Designing a minibinder for a Polymorphobacter response regulator

A tryptophan, set in a helix beside a beta strand, is the most distinctive residue of this site on a response regulator from Polymorphobacter. All structures here are models, and each verdict on whether binding rises, falls or holds comes from calculation rather than experiment.

The target sequence, possibly one domain of the protein: MENIVPNATTILVVDDEALIADMVCDALTDSGFEVVVANDGGEALSMIAMNPHIHALVTDINMGAGADGWHVARCAREACPCIPVVYTTGGAAHEWVRHGVNGSILVVKPFHVDRIVSALNQLLNGLPTTH

The starting binder: DRNYFLELELENEDGEYTVTINLIDEDGNLVMQMEMELKDEEKQFEIISEFKKYVFEFEVEGNKYKFTLPGPISEDDVVEFLEKLLIFN

A model of the two together, with the target as the first chain:
């Protein structure tokens, strides 16, 4: 079966809370993105390894047992060094300094899903280096 | 250890109160941006009150307050700063 490259940008969304993943997926789909969802870090790592067409990552940090969002993002950057990364977190934001990938945006929970869409557009358009 | 500069931006738009932190490395690159929504205007004023003592100058552009903190600061100091800020979440 031949792989068909979509016209839209493909986003991997990783969150072990299915309702949050679904809300983010719906908002991104409504904004014209194609979305692949992983509900844990291991699934995310498998999708990164098997799918070269992932153009950006949105990942929760603390996902229970297994790989956390810090690890998922590092693996995504090993596969695609410039991949845009948006982290979502309820409590680990201060750890970004030691674990976060450069050029990432971190959105602290609770958030309106429009913030995720805006963060992705900011990174994908390459625009706002304010400094 | 690496050192950083911090910018803190506070914005009120349509009753939504947002804090943005820009983390800038010594080469001038934006290496991380953190975004946080605040519950209400009182939380925004608490942040202004807490952090204005760390800045020499700030600027106001319409609905935004922008503070440039003295720098550069160490990774450990950034962690401590972010921990203080998260209290207002």
């Amino acid at each position: 079966m031949e792989n068909i490259v979509p016209n839209a940008t493909t986003i991997l969304v990783v969150d072990d809370e299915a309702l949050i993943a679904d809300m983010v997926c719906d908002a991104l789909t409504d904004s014209g993105f194609e979305v692949v969802v992983a509900n844990d870090g291991g699934e995310a790592l498998s999708m990164i390894a098997m799918n070269p067409h992932i153009h950006a990552l949105v990942t929760d940090i603390n996902m229970g047992a297994g790989a956390d969002g810090w690890h998922v993002a590092r693996c995504a950057r090993e596969a695609c060094p410039c991949i845009p990364v948006v982290y979502t977190t309820g409590g680990a934001a201060h750890e970004w300094v030691r674990h976060g990938v450069n050029g990432s945006i971190l959105v602290v929970k609770p958030f309106h899903v429009d913030r995720i869409v805006s963060a992705l557009n900011q990174l994908l358009n390459g625009l706002p280096t304010t400094h | 250890d690496r050192n950083y500069f911090l910018e803190l931006e506070l914005e009120n738009e349509d009753g939504e109160y947002t804090v943005t932190i820009n983390l800038i490395d010594e080469d001038g690159n934006l290496v991380m941006q953190m975004e946080m929504e605040l519950k209400d205007e009182e939380k925004q004023f608490e942040i202004i009150s807490e952090f204005k003592k760390y800045v020499f100058e700030f600027e106001v552009e319409g609905n935004k307050y922008k503070f440039t903190l003295p720098g550069p600061i160490s990774e450990d100091d950034v962690v401590e700063f972010l921990e203080k800020l998260l209290i207002f979440n």

Below, residues numbered up to 89 are the binder's, and higher numbers are the target's. In the starting model, the binder's third strand pairs with the target's strand from Ser104 to Val108. Its second helix lies against the target helix bearing Ala93, His94, Val97 and the tryptophan, Trp96. Each candidate is made from, and compared with, the best design so far, called the parent sequence.

1. What does Thr18Ser do in the binder's second strand? It is predicted to be helpful. Thr18 has no lasting contact with the target, while Ser18 just brushes Arg115. Dropping the methyl group may let the hydroxyl approach the arginine more easily, though so faint a contact explains little. Ser18 joins the parent sequence.

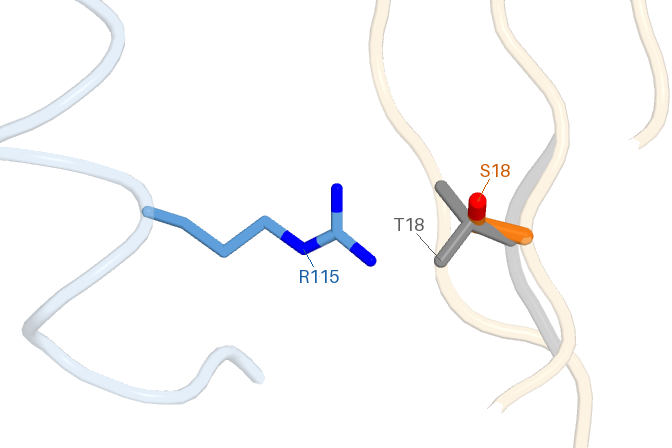
Thr18Ser is shown near target Arg115, with the old side chain gray, the new one orange and the target's residues blue. In every panel, a dashed line is a polar contact in that particular model; the text goes by what most predictions agree on, which may be fewer bonds.

2. How does Leu86Asn fare in the second helix? The candidate is predicted to bind far more weakly. Leu86 rests against Ala93 and Val108, between the target's helix and strand, and Asn86 keeps neither contact. Asparagine seems to give up that nonpolar surface without finding a hydrogen-bond partner in return. Leu86 stays.

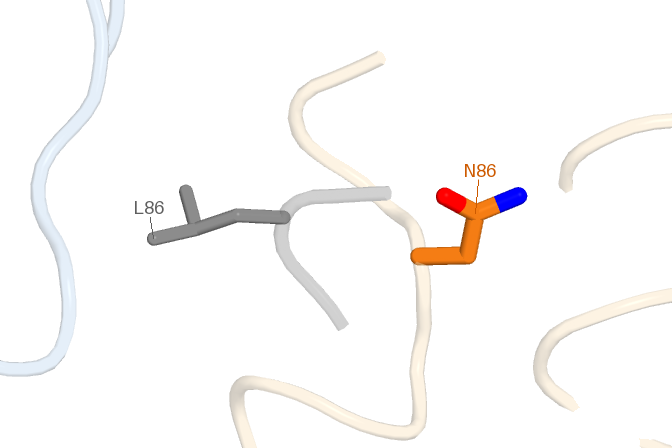
Leu86Asn is shown with the parent binder laid onto the candidate's pose.

3. What follows from Met34Val in the pairing strand? This swap is strongly disfavored by the calculation. Met34 touches both Leu106 and Val108, whereas Val34 reaches only Leu106. Valine generally suits a strand, but it is probably too short to span this hydrophobic patch. Methionine is kept.

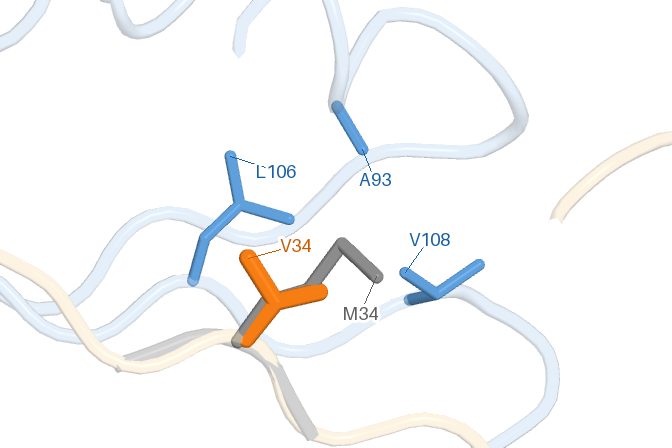
Met34Val is shown with target Ala93, Leu106 and Val108.

4. Where does Leu23Met + Glu75Phe land? It scores far below the parent sequence, which is retained. In the parent, Leu23 of the second strand lies against Trp96, and Glu75 of the second helix against Val97. The candidate cannot be placed reliably on the target, so its contacts are unknown and neither swap can be singled out.

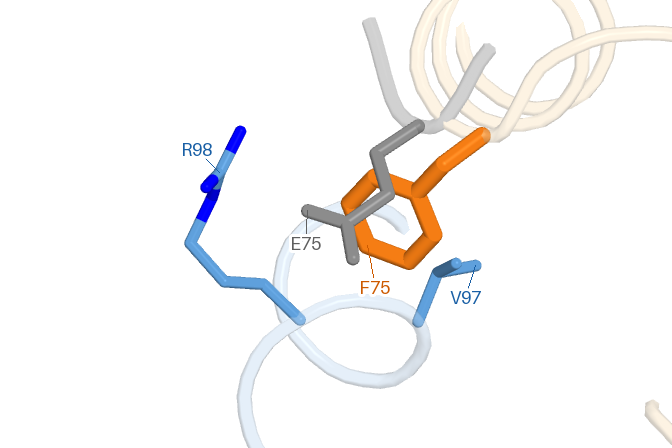
Glu75Phe is shown with target Val97 and Arg98.

5. What is the effect of Met32Trp + Asn89Trp? The pair is predicted to be very harmful and is dropped. In the parent, Met32 sits against Trp96, while the terminal Asn89 grazes Val108, Lys109 and Pro110. The candidate has no trustworthy bound position. A bulky indole might crowd either spot, but that remains a guess.

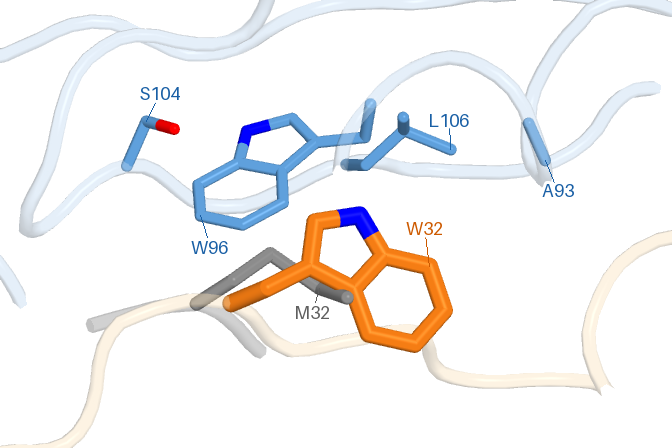
Met32Trp is shown with target Ala93, Trp96, Ser104 and Leu106, with the candidate laid onto the parent's pose.

6. How does Glu35Ile + Glu83Lys compare? This candidate is predicted to bind more tightly. Ile35 keeps the backbone hydrogen bonds to Leu106 and Val108 and the contact with Ile105, and also leans on Arg115. Lys83 meets His94 as Glu83 did, and Asn89 gains a hydrogen bond to the Lys109 backbone. Isoleucine favors strands and plausibly suits its nonpolar neighbor Ile105, but the swaps share the credit and both are carried forward.

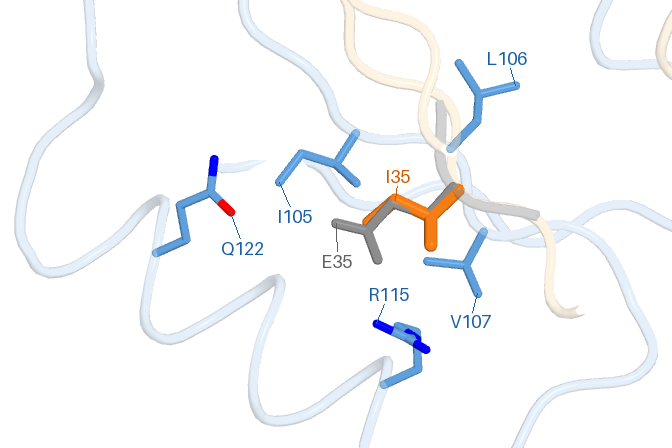
Glu35Ile is shown with target Ile105, Leu106, Val107, Arg115 and Gln122.

7. What happens with Glu37Ser, further along the pairing strand? It scores below the parent sequence. Glu37 forms a salt bridge with Arg115, hydrogen-bonds to the side chain and backbone of His112, and lies against Phe111 and His112. Ser37 only skims Pro110, Phe111 and Arg115. Losing the negative charge beside the arginine is a likely cause, and Glu37 remains.

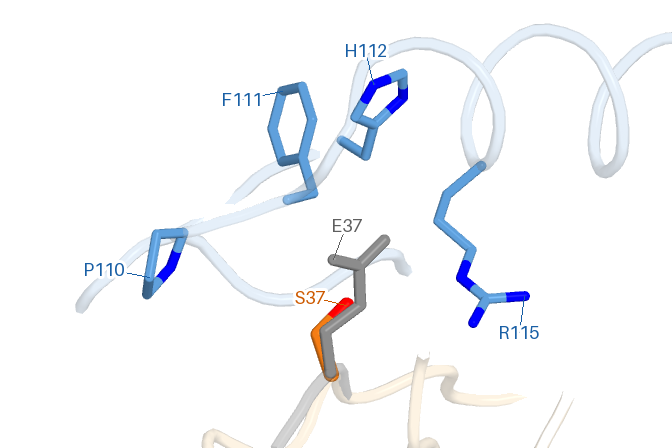
Glu37Ser is shown with target Pro110, Phe111, His112 and Arg115.

8. What does the calculation make of Leu30Thr + Gln33Met? It disfavors the pair, and the parent stands. Thr30, in a loop, loses leucine's faint touch on Gly103. Met33 preserves the backbone pairing with Ser104 and Leu106, but trades glutamine's hydrogen bond to Gln122 for nonpolar contact with Ile105 and Gln122. That may be a poor exchange, although Thr30 could also contribute.

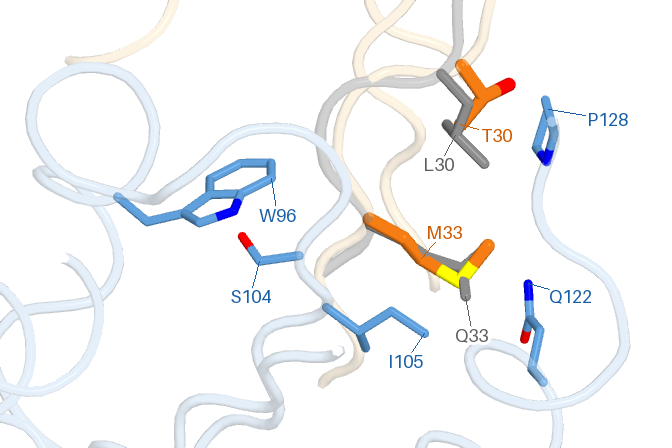
Gln33Met and Leu30Thr are shown with target Trp96, Ser104, Ile105, Gln122 and Pro128.

9. What comes of Ile24Gln in the second strand? Weaker binding is predicted, so Ile24 is kept. Neither residue holds a contact with the target, which leaves no direct explanation. Elsewhere, Met34 parts from Ala93, Ile35 from Ile105 and Val79 from Val97. Perhaps isoleucine steadies the sheet that positions the contacting residues.

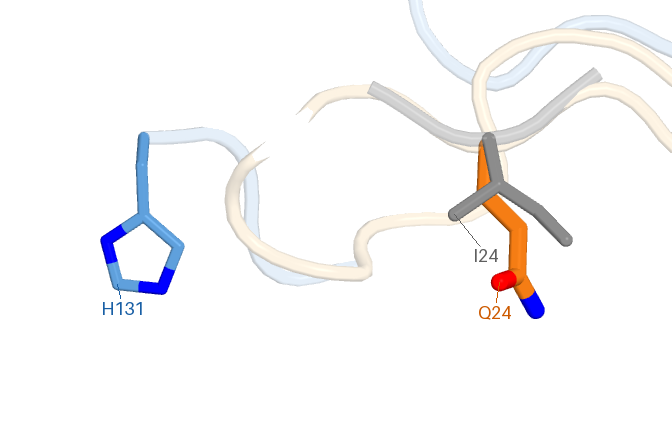
Ile24Gln is shown with target His131.

10. How does Glu37Arg + Leu82Met turn out? It scores far below the parent sequence and is discarded. Arg37 makes none of glutamate's contacts, and Met82 lacks leucine's contact with His94. The binder also shifts, taking Leu23 and Val31 off Trp96. Repulsion between Arg37 and the target's Arg115 is a reasonable suspect, though the helix swap may add to the loss.

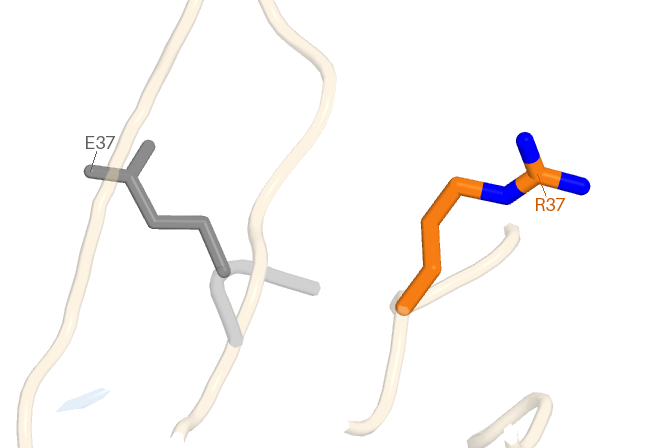
Glu37Arg is shown with the parent binder laid onto the candidate's pose.

11. What results from Met32Val + Ile35Val, both in the pairing strand? The candidate is predicted to bind much more weakly. Val32 still meets Trp96 but loses Leu106. Val35 keeps the backbone bonds and Arg115 but loses Ile105, and Met34 moves from Val108 toward Trp96. Shorter side chains apparently cover this surface less well, though their separate costs are unknown. Neither swap is adopted.

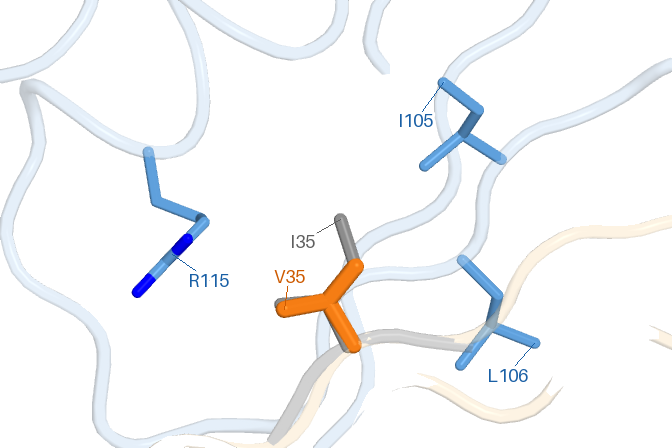
Ile35Val is shown with target Ile105, Leu106 and Arg115.

12. What about Ser18Thr + Ile35Glu, which restores the starting residues there? The calculation strongly disfavors it. Thr18 brushes Arg115 much as serine does. Glu35 keeps the backbone pairing and Ile105 and even forms a salt bridge with Arg115, but Val31 leaves Trp96, Met34 leaves Ala93 and Val79 leaves Val97. A new salt bridge thus need not improve a design. Since Lys83 is still present, it seems unable to sustain the earlier gains alone. Ser18 and Ile35 stay.

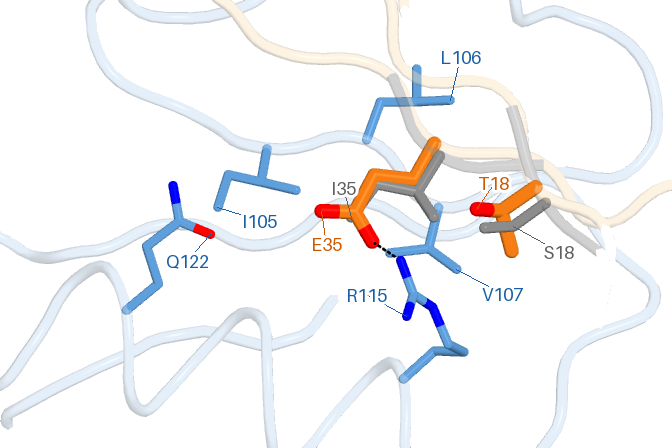
Ile35Glu and Ser18Thr are shown with target Ile105, Leu106, Val107, Arg115 and Gln122.

13. Which way does Met36Tyr + Asn89Gln move the prediction? It moves toward weaker binding, so the parent is unchanged. Tyr36 touches Val108 as methionine does, and Gln89 preserves the hydrogen bond to the Lys109 backbone. Neighboring Glu37, however, loses Phe111 and its bond to the His112 backbone. The larger ring may disturb this end of the strand.

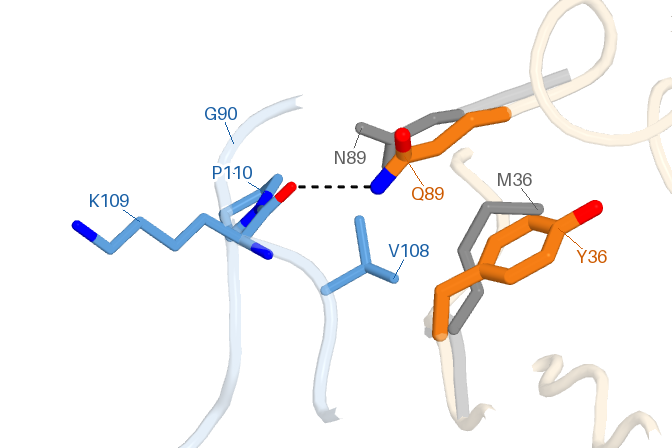
Asn89Gln and Met36Tyr are shown with target Gly90, Val108, Lys109 and Pro110.

14. How is Leu82Tyr + Asn89Leu judged? It is predicted to be very harmful and is set aside. Tyr82 still lies against His94. Leu89 touches Val108, but the hydrogen bond to the Lys109 backbone is gone, as expected of a side chain without a polar group. The missing bond, tyrosine's bulk or both could be responsible.

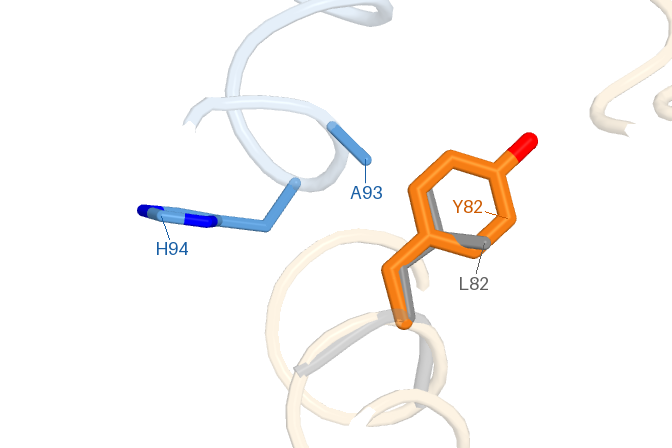
Leu82Tyr is shown with target Ala93 and His94.

15. What does Ser49Lys + Asn89Gln bring? The pair is predicted to be harmless, but offers no clear gain and is not carried forward. Position 49, in the first helix, is out of contact with either residue, and Gln89 again bonds to the Lys109 backbone. Either amide seems acceptable at 89, which points to Tyr36 as the likelier problem in candidate 13.

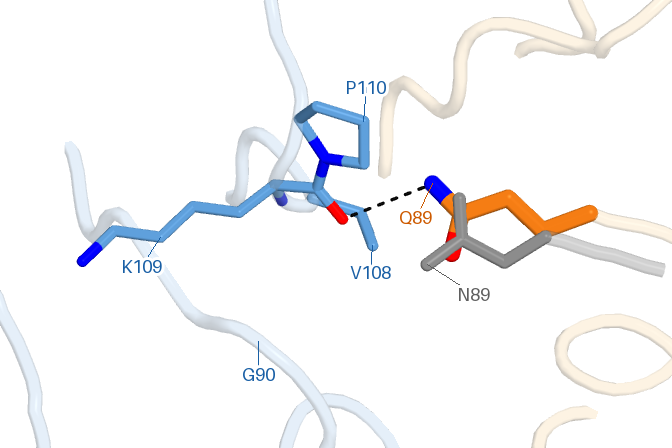
Asn89Gln is shown with target Gly90, Val108, Lys109 and Pro110.

16. How does Leu23Ser + Met36Ile perform? Much weaker binding is predicted, and the parent is kept. Ser23 loses leucine's contact with Trp96, while Ile36 maintains the one with Val108. Val31 also leaves Asn102, and Asn89 loses its bond to Lys109. A small polar residue is probably a poor partner for the indole ring, but branching at position 36 may matter too.

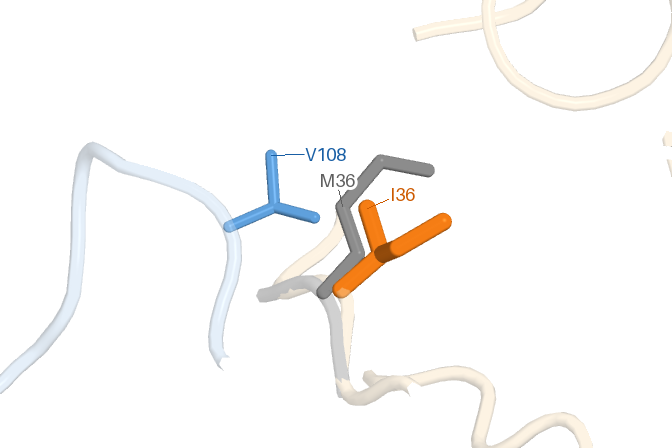
Met36Ile is shown with target Val108.

17. What is the verdict on Leu30Gln + Glu37Asp? It scores about level with the parent sequence, which remains in place. Gln30 grazes Gly103 just as leucine does. The shorter Asp37 gives up Phe111 and His112 but retains the salt bridge with Arg115. Unless Gln30 is compensating, this suggests that the charge matters more than those extra contacts.

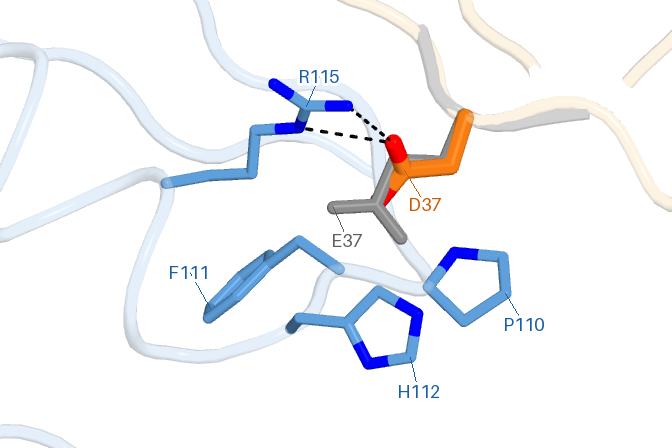
Glu37Asp is shown with target Pro110, Phe111, His112 and Arg115.

18. Where does Tyr4Phe + Leu86Gln stand? It is favored by the calculation and becomes the parent sequence. Neither aromatic residue at loop position 4 holds a target contact, though nearby Arg2 gains a hydrogen bond to the Val97 backbone. Gln86 gives up Val108, rests against Gly91 and Ala93, and hydrogen-bonds to His94 and the Ala93 backbone. One methylene longer than the asparagine of candidate 2, it may reach partners that asparagine cannot. Phe4 could still account for some of the gain.

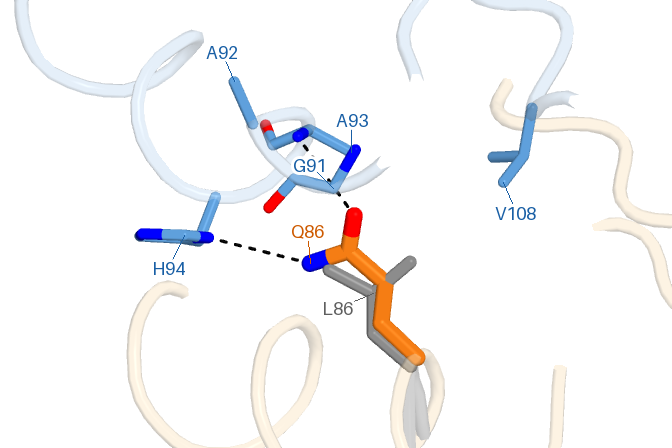
Leu86Gln is shown with target Gly91, Ala92, Ala93, His94 and Val108.

19. What does Glu37Gln do? The candidate is predicted to bind far more weakly. Glutamine is nearly glutamate's size but uncharged, and it merely grazes Pro110 and Arg115, without the salt bridge or the bonds to His112. Along the strand, Val31 loses its backbone pairing with Ser104. Together with the serine, arginine and aspartate results, this argues for an acid at 37. Glu37 is retained.

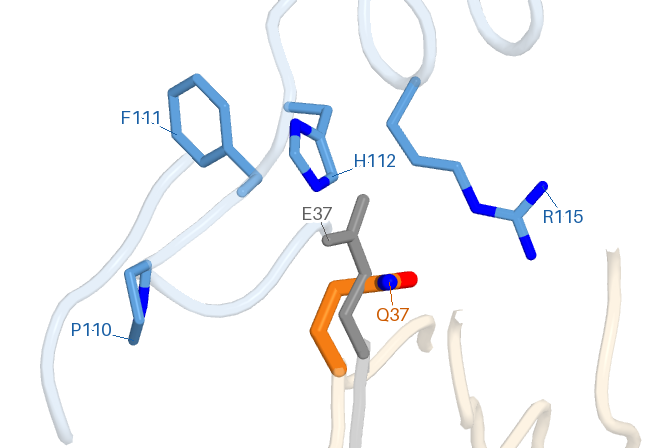
Glu37Gln is shown with target Pro110, Phe111, His112 and Arg115.

The best design overall is candidate 18, which carries Tyr4Phe + Thr18Ser + Glu35Ile + Glu83Lys + Leu86Gln. It scores far above the starting binder and has a confidently modelled interface, in which Ser18 hydrogen-bonds to Arg115.

Its sequence: DRNFFLELELENEDGEYSVTINLIDEDGNLVMQMIMELKDEEKQFEIISEFKKYVFEFEVEGNKYKFTLPGPISEDDVVEFLKKLQIFN

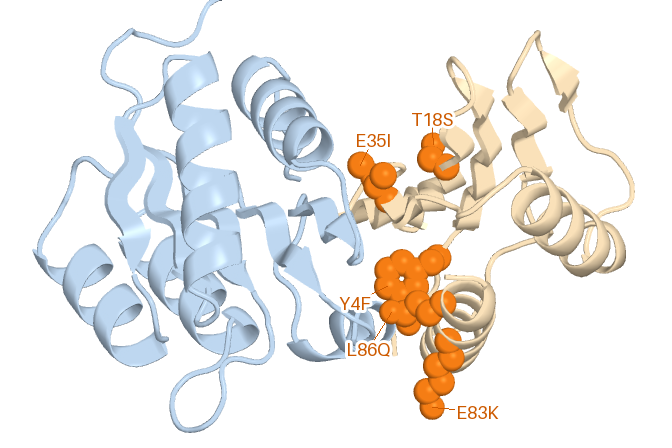
The whole final complex is shown with the target pale blue, the binder pale orange and side chains that differ from the start as orange spheres.

For this target, the predictions favor a binder strand whose backbone, at positions 31, 33 and 35, pairs with the target from Gly103 to Val108. They favor nonpolar side chains with enough reach: Leu23, Val31 and Met32 around Trp96, Met34 and Met36 over Val108, and Ile35 against Ile105. Gln33 supplies a polar partner for Gln122, and a small serine at 18 suits the space near Arg115. Position 37 calls for an acid facing Arg115, either glutamate or apparently aspartate.

Along the binder's second helix, the favored design sets Glu75, Val78 and Val79 against Val97, and Val79, Leu82 and Lys83 against His94. Glutamine at 86 bonds to Ala93 and His94, and an amide at 89 meets the Lys109 backbone.

The predictions disfavor a neutral or positive residue at 37, valine at 34, asparagine at 86 and glutamine at 24, even though that position makes no direct contact. On the less certain evidence of paired swaps, they also warn against shortening 23, 32 or 35, and against large aromatic rings at 32, 36, 75, 82 or 89.